The target is a four helix bundle protein from Zhouia.

Target sequence: MAGYNSNSITQHEIYKKAINIFGISRAIASYVGDDQSILHLHNSEIKKDNYSAYLVMESMSLSQKIIKLHISKEYSSKRKHIKSLEKAISKLNSYCEYLEYNYSQAKDYIHLLRREISLFSKEKFKWEKELLEK

Starting binder sequence: MNPTLEMMWDAGWDILMKGQKEAKKMMEDPKVSDDDLMKHEEKLLKKLDKAKSLASKALKMLKNGDRDEEKLKELKAMIN

Backbone model:
Amino acid sequence: MAGYNSNSITQHEIYKKAINIFGISRAIASYVGDDQSILHLHNSEIKKDNYSAYLVMESMSLSQKIIKLHISKEYSSKRKHIKSLEKAISKLNSYCEYLEYNYSQAKDYIHLLRREISLFSKEKFKWEKELLEK
Amino acid sequence: MNPTLEMMWDAGWDILMKGQKEAKKMMEDPKVSDDDLMKHEEKLLKKLDKAKSLASKALKMLKNGDRDEEKLKELKAMIN
């Protein structure tokens, strides 16, 4: 409790990077989907539309998962949420690989996003060690 | 752009940005305790969980061919 103020999760670098990833994902979906709604992209018969919607939805969940991990008190709960966060990162990387291979016009956006996901993963690893210490 | 169809990600963005902005203000206020900040973060999580749940419900409706725009508007309104 006493150190919580200096370590507010919304001011933590990992949360800021999750926000950036979400913002970039929304920009990619807008570009790929020609400003169509995410629900329509999700249900489109065109796979690049589907994957751009998956990016937005999965990237939104990063902040949710970070907060869950931050407020967890028990070691087992922390491990569960770390695993959930790792799964989200894996899914995001998979969606980026699909779009990069199948939609070269979005290549620069995808490279930007992959870089941010990589930096997020490094920040998560550093934070994870602190959370599991002792 | 149909506001109903933009529900989760626009609401999610607003929730995240407002949550971050409010926490920043709370940290600058000497009357705000660490416990107040923790409760703010728990409230933020609750809003995000609700938004995700409602968006999942909307996606399920559209996947099943249910395109009831009035119901989709109700789901979006429940996020706020």
């Amino acid at each position: 409790m006493a150190g919580y103020n200096s370590n507010s999760i919304t001011q933590h670098e990992i949360y800021k990077k999750a926000i950036n990833i979400f913002g970039i994902s929304r920009a990619i979906a807008s570009y790929v989907g020609d400003d169509q709604s995410i629900l329509h992209l999700h249900n489109s018969e065109i796979k690049k539309d589907n994957y751009s919607a998956y990016l937005v939805m999965e990237s939104m969940s990063l902040s949710q998962k970070i907060i869950k991990l931050h407020i967890s008190k028990e070691y087992s709960s922390k491990r569960k949420h770390i695993k959930s966060l790792e799964k989200a990162i894996s899914k995001l990387n998979s969606y980026c690989e699909y779009l990069e291979y199948n939609y070269s016009q979005a290549k620069d956006y995808i490279h930007l996003l992959r870089r941010e996901i990589s930096l997020f993963s490094k920040e998560k690893f550093k934070w994870e060690k602190e959370l599991l210490e002792k | 752009m149909n506001p109903t169809l933009e529900m989760m990600w626009d609401a999610g963005w607003d929730i995240l940005m407002k949550g971050q902005k409010e926490a920043k203000k709370m940290m600058e206020d000497p009357k705000v305790s660490d416990d107040d900040l923790m409760k703010h973060e728990e409230k933020l999580l609750k809003k995000l969980d609700k938004a995700k749940s409602l968006a999942s419900k909307a996606l399920k409706m559209l996947k099943n061919g249910d395109r009831d725009e009035e119901k989709l508007k109700e789901l979006k309104a429940m996020i706020n």

All structures and binding effects described here are inferred by computation, and none has been measured.

## Step 1: Asp10 and Leu45

What do the substitutions D10N and L45T do to the starting binder?

Prediction: Computed binding goes down, and the starting design remains the incumbent, the best so far. Binder Asp10, on helix 1, forms a salt bridge with target Arg26, while Leu45, on helix 2, rests against target Gln64, Ile67 and Lys68. The variant cannot be placed reliably; losing the charge, the nonpolar bulk or both may be responsible.

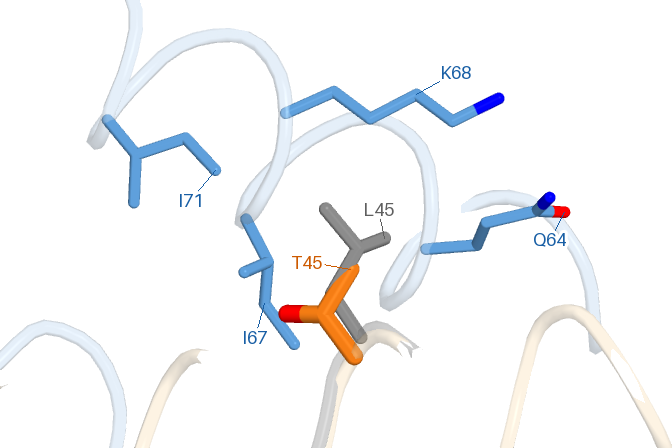
L45T, overlaid on the earlier pose near target Gln64, Ile67 and Lys68, with the old side chain gray, the new one orange and target residues blue. Only one of the repeated predictions is pictured each time, with dashes for its possible hydrogen bonds; the description keeps to bonds found in a majority of the models.

## Step 2: Leu37 and Glu41

How does the binder fare with L37Y and E41T, both on helix 2?

Prediction: The pair is predicted to diminish binding and is dropped. Binder Leu37 touches target Asn5, and binder Glu41 hydrogen-bonds to target Ser8, His70 and the Ile9 backbone. Threonine is probably too short to span those partners, but the variant's pose is uncertain and the tyrosine could also contribute.

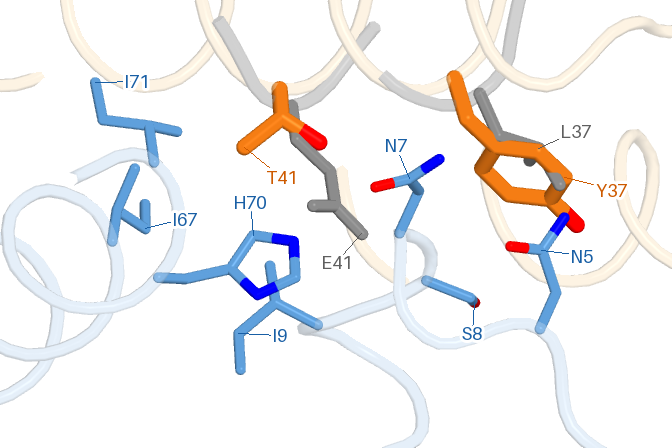
E41T and L37Y near target Asn5, Ser8, Ile9 and His70.

## Step 3: Leu37 and Leu44

What if two helix 2 leucines become aromatic, through L37F and L44Y?

Prediction: Predicted affinity decreases sharply, so both leucines stay. In the incumbent, Leu37 meets target Asn5 and Leu44 makes a hydrophobic contact with target Ile67. Large, rigid rings may fit these spaces poorly, though no dependable model of the complex emerges to show it.

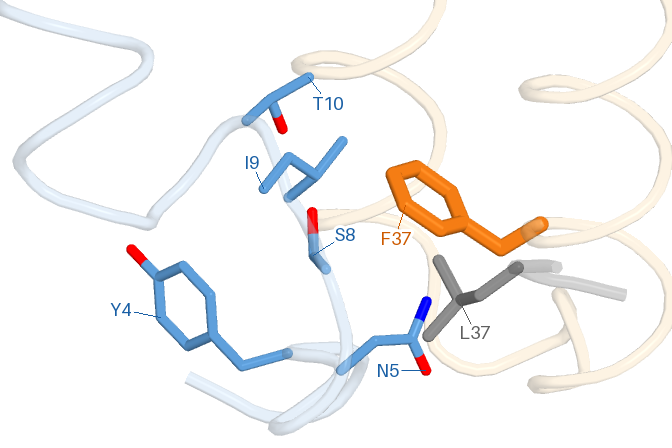
L37F near target Tyr4, Asn5 and Ser8.

## Step 4: Trp9 and Trp13

What follows from replacing two helix 1 tryptophans with W9I and W13M?

Prediction: The pair is predicted to boost binding, and this variant becomes the incumbent. Binder Ile9 keeps the tryptophan's contacts with target Phe22, Ile38, Val56 and Met57, trading Leu39 for Arg26. Binder Met13 retains only target Phe22, giving up Ile19, Gly23 and Arg26. Elsewhere, binder Lys52 gains a hydrogen bond to target Gln64. Smaller hydrophobic side chains may let the helices settle more comfortably, but neither substitution can be credited alone.

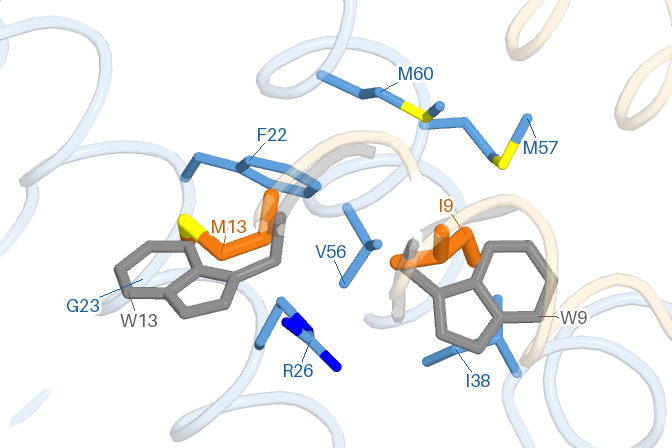
W9I and W13M among target Phe22, Arg26, Ile38, Val56 and Met57.

## Step 5: Glu41

Does exchanging an acid for its amide, E41Q, matter on helix 2?

Prediction: It brings a large predicted loss, and the incumbent stands. Binder Glu41 lies against target Ile9 and hydrogen-bonds to its backbone and to target His70. Glutamine has similar reach, yet yields no trustworthy binding pose. This suggests that the site depends on the carboxylate, with its negative charge and two accepting oxygens.

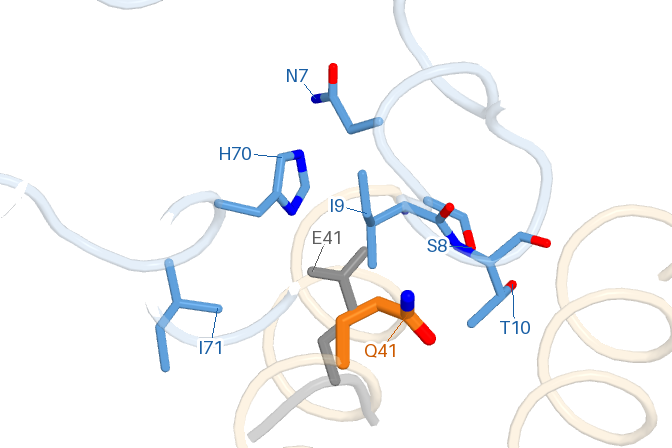
E41Q, overlaid on the earlier pose, with target Ser8, Ile9 and His70.

## Step 6: Leu5 and Glu41

How do the added positive charges of L5K and E41R affect the complex?

Prediction: They are predicted to destabilize it greatly and are not kept. Binder Leu5, on helix 1, sits against target Ile38, Leu39 and Met57, a nonpolar patch ill suited to lysine's charge. At binder position 41, arginine replaces a hydrogen-bond acceptor with a longer donor. Either mismatch could explain why the binder's placement becomes uncertain.

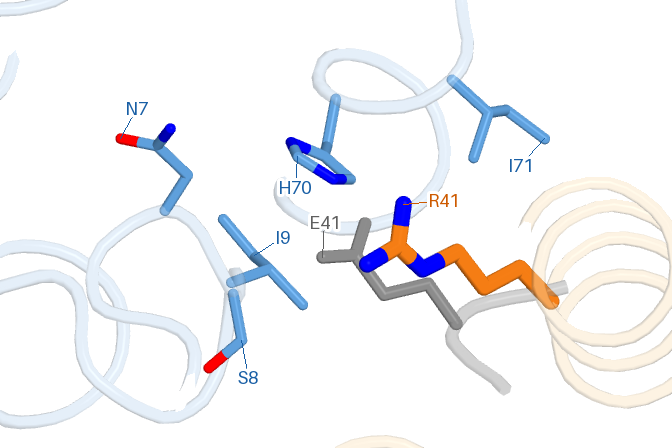
E41R beside target Ser8, Ile9 and His70.

## Step 7: Met27

What happens when M27E puts an acid on helix 1?

Prediction: Predicted affinity increases markedly, making this the new incumbent. Binder Met27 touches target Gln11, whereas Glu27 lies against target Ser8. Glutamate plausibly suits these polar surroundings better, although no new salt bridge accounts for the size of the effect. Distant contacts also shift: binder Ile9 and Lys52 reach target Met60, while binder Leu5 leaves its hydrophobic patch.

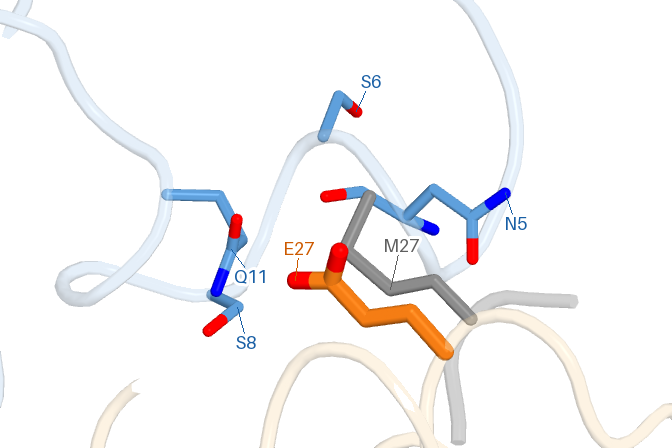
M27E near target Asn5, Ser6, Ser8 and Gln11.

## Step 8: Leu16 and Lys24

What is the effect of L16Y together with K24Q on helix 1?

Prediction: Computed binding goes down steeply, leaving the incumbent in place. Binder Leu16 nestles among target Tyr15, Ile19, Phe22 and Ser63, while binder Lys24 only grazes target Gln11. Tyrosine may overcrowd the first site, but the substitutions are not separated and the variant has no reliable pose.

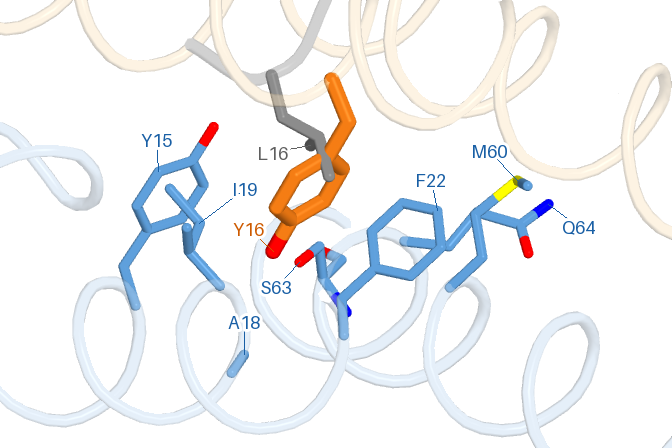
L16Y, overlaid on the earlier pose, among target Tyr15, Ile19, Phe22 and Ser63.

## Step 9: Asp49

What does reversing a helix 2 charge with D49R do?

Prediction: It is predicted to diminish binding, so aspartate stays. Binder Asp49 hydrogen-bonds to target Gln64. Arg49 loses that bond and lies against target Lys68, bringing two positive charges together. The missing bond and the repulsion probably outweigh the new contact.

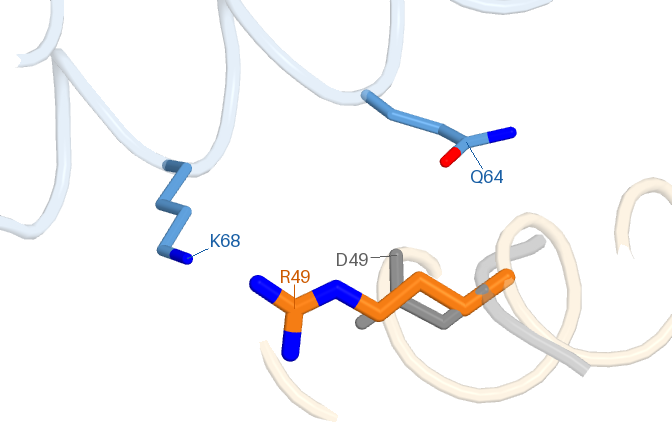
D49R with target Gln64 and Lys68.

## Step 10: Glu42 and Asp49

How does the binder respond to E42P and D49P in helix 2?

Prediction: The predicted loss is large, and the pair is discarded. Binder Glu42 merely brushes target Ile71, while binder Asp49 supplies the hydrogen bond to target Gln64. Proline cannot make that bond and lacks the backbone NH that sustains a helix. A distorted helix 2 is plausible, though the bound arrangement is unresolved.

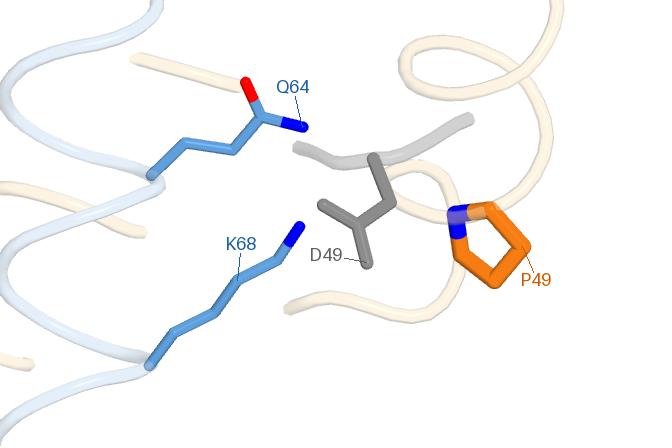
D49P, overlaid on the earlier pose, near target Gln64 and Lys68.

## Step 11: Ile9 and Lys24

What comes of trimming two helix 1 side chains with I9A and K24A?

Prediction: Computed binding is about unchanged, and the incumbent is retained. Binder Ala9 keeps target Phe22 and adds Arg26, but loses Val56, Met57 and Met60. Binder position 24 remains at the fringe of target Gln11. Binder Met13 picks up target Ile19 and Arg26, which may compensate for the smaller residue at position 9.

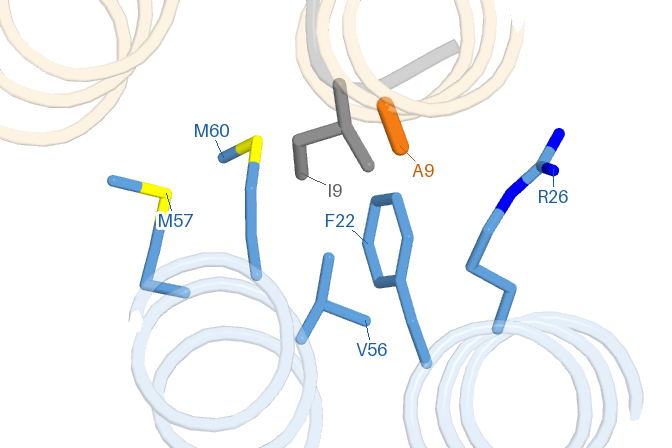
I9A among target Phe22, Arg26, Val56, Met57 and Met60.

## Step 12: Gly12

What if G12H gives a helix 1 glycine a side chain?

Prediction: Predicted affinity decreases greatly, so glycine stays. Binder Gly12 scarcely reaches target Phe22, whereas His12 hydrogen-bonds to target Gln64 and the Met60 backbone. Meanwhile, binder Lys52, Ala55 and Leu59 lose their respective contacts with target Met60, Met57 and Ala53. The ring seems to make its bonds at the expense of helix 2's fit.

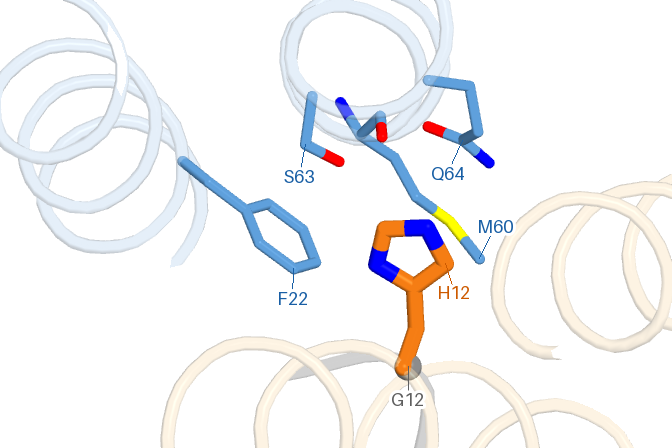
G12H near target Phe22, Met60, Ser63 and Gln64.

## Step 13: Leu16 and Lys52

How does L16A on helix 1 combine with K52H on helix 2?

Prediction: The combination is predicted to destabilize the complex and is set aside. Binder Ala16 keeps the backbone hydrogen bond to target Tyr15 and touches Ile19, but loses Phe22 and Ser63. Binder His52 preserves lysine's contacts with target Met60, Ser61 and Gln64 and adds a bond to the Met57 backbone. That may not offset the losses, which include binder Asp49's bond to target Gln64.

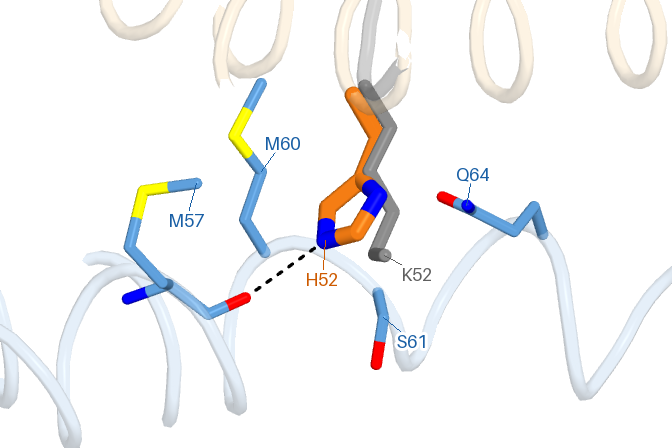
K52H against target Met57, Met60, Ser61 and Gln64.

## Step 14: Gln20 and Leu45

What results from Q20I on helix 1 and L45V on helix 2?

Prediction: Computed binding falls sharply, and neither is adopted. Binder Gln20 makes hydrogen bonds involving target Thr10 and Gln11; Ile20 still touches target Thr10 and Tyr15 but makes neither bond. The shorter binder Val45 keeps target Ile67 and Lys68 while losing Gln64. Lost polar anchoring is a likely factor, and both new residues are beta-branched, which helices tend to disfavor.

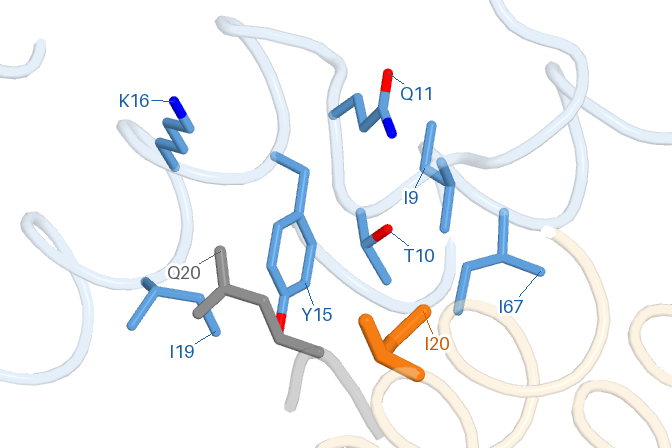
Q20I near target Thr10, Gln11 and Tyr15.

## Step 15: Ala55

Does lengthening a helix 2 side chain with A55M make a difference?

Prediction: It is predicted to diminish binding substantially, so alanine remains. Binder Ala55 rests on target Met57, and Met55 extends to target Met60 as well. However, binder Ile9 and Lys52 both lose touch with Met60. The longer side chain appears to displace its neighbors from a surface they already cover.

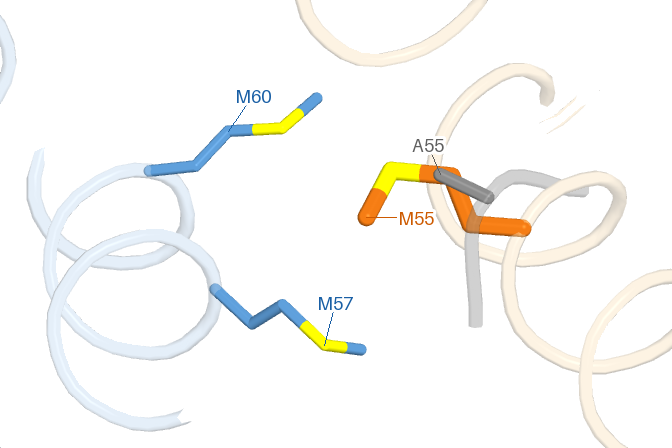
A55M with target Met57 and Met60.

## Step 16: Leu16 and Met38

Where do L16K on helix 1 and M38L on helix 2 leave the binder?

Prediction: They give a large predicted loss, and the incumbent holds. Binder Leu38 touches target Ile71 just as methionine does. Binder Lys16 hydrogen-bonds to the backbone of target Met60, but brings a charge near target Ile19 and Phe22. The cost of partly burying that charge is a reasonable, unproven explanation.

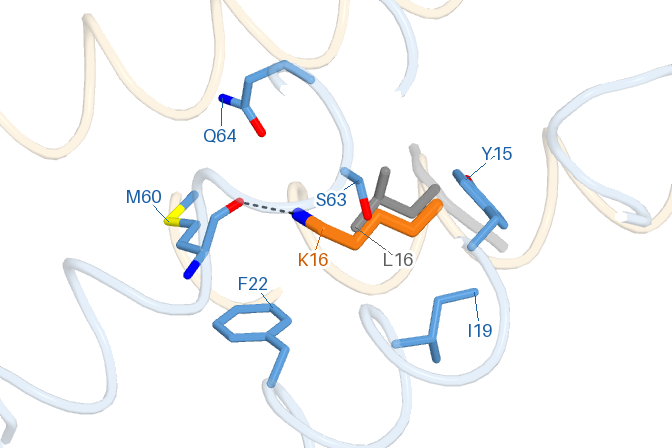
L16K among target Tyr15, Ile19, Phe22, Met60 and Ser63.

## Step 17: Leu16 and Lys52

How does L16A fare when paired with K52Y?

Prediction: The pair is predicted to stabilize the complex and joins the incumbent. Binder Ala16 gives up leucine's packing, keeping only the backbone hydrogen bond to target Tyr15. Binder Tyr52 retains target Met60, Ser61 and Gln64 and adds Met57, its broad ring plausibly suiting the two methionines. This variant differs from step 13 only at position 52, so tyrosine is favored over histidine there. Whether Ala16 helps or is merely tolerated remains open.

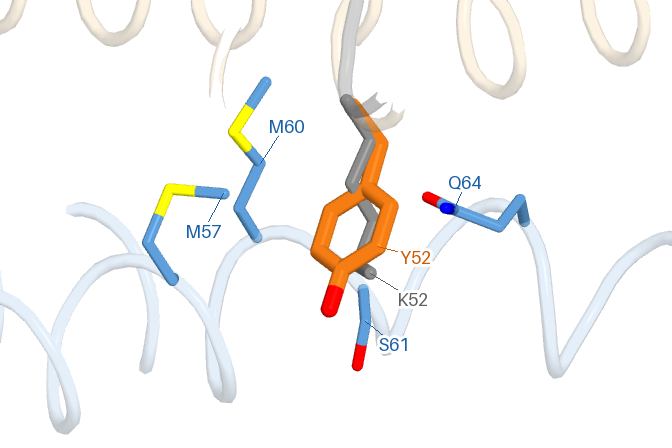
K52Y against target Met57, Met60, Ser61 and Gln64.

## Step 18: Glu41 and Leu45

What do E41R and L45P do together on helix 2?

Prediction: Predicted affinity decreases steeply, and the incumbent is unchanged. Arginine is unlikely to reproduce binder Glu41's bonds to target Ile9 and His70. Proline may bend the helix where binder Leu45 meets target Gln64, Ile67 and Lys68. Without a credible pose, both explanations are tentative.

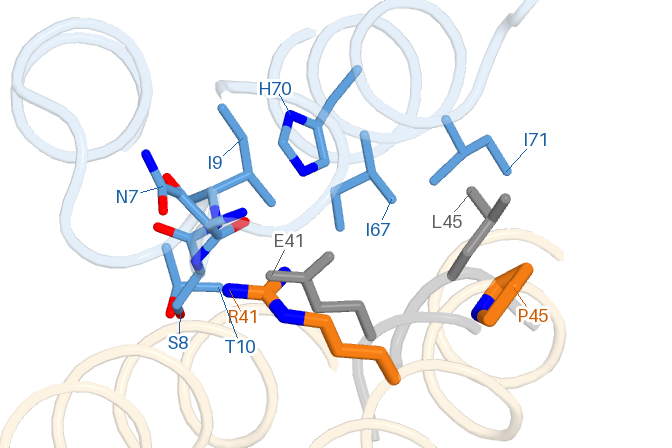
E41R and L45P, overlaid on the earlier pose, near target Ile9, Ile67 and His70.

## Step 19: Glu27 and Glu41

What happens when E27Q and E41T remove an acid from each binder helix?

Prediction: Computed binding goes down by a wide margin, so both glutamates stay. Binder Glu27 contacts target Ser8, and binder Glu41 bonds to target Ile9 and His70. The variant cannot be positioned with confidence. Step 5 makes the loss of Glu41 a likely cause, but E27Q may share responsibility.

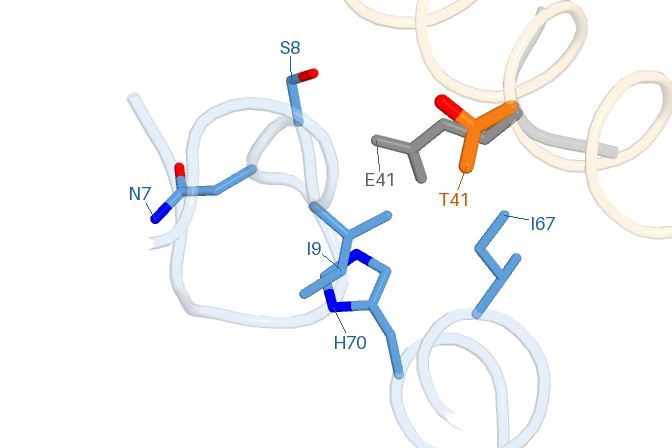
E41T, overlaid on the earlier pose, beside target Ser8, Ile9 and His70.

## The resulting design

The best design overall comes from step 17. It carries W9I, W13M, L16A, M27E and K52Y, has a confidently modelled interface, and shows a large predicted gain over the start.

Final binder sequence: MNPTLEMMIDAGMDIAMKGQKEAKKMEEDPKVSDDDLMKHEEKLLKKLDKAYSLASKALKMLKNGDRDEEKLKELKAMIN

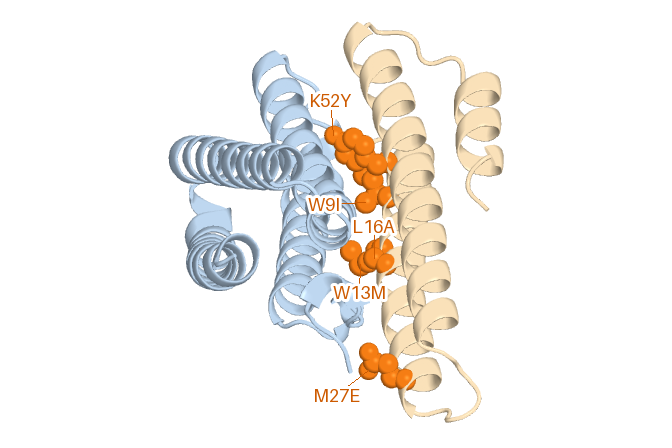
The whole final complex, with the target pale blue, the binder pale orange and side chains that differ from the start as orange spheres.

## What does this target want from a binder?

The predictions most clearly favor two binder glutamates: Glu41, bonding to target His70 and the Ile9 backbone, and Glu27, beside target Ser8. Every variant replacing Glu41 loses predicted affinity, even with glutamine. Binder Asp49, which in the final model forms a salt bridge with target Lys68, is favored over arginine. Paired substitutions give weaker support for keeping binder Asp10 opposite target Arg26 and binder Gln20 at target Thr10 and Gln11.

For packing, the predictions favor a size matched to each site. Binder positions 9 and 13, around target Phe22, do better with moderate hydrophobic residues than with two tryptophans, and position 9 appears to tolerate alanine. The favored design keeps Leu44 and Leu45 against target Ile67 and, in combination with Ala16, lays Tyr52 across target Met57 and Met60.

The predictions argue against enlarging binder Gly12 or Ala55, where new contacts come with losses nearby. On paired evidence, they also disfavor tyrosine or lysine at binder position 16, aromatic rings at 37 and 44, and proline within helix 2.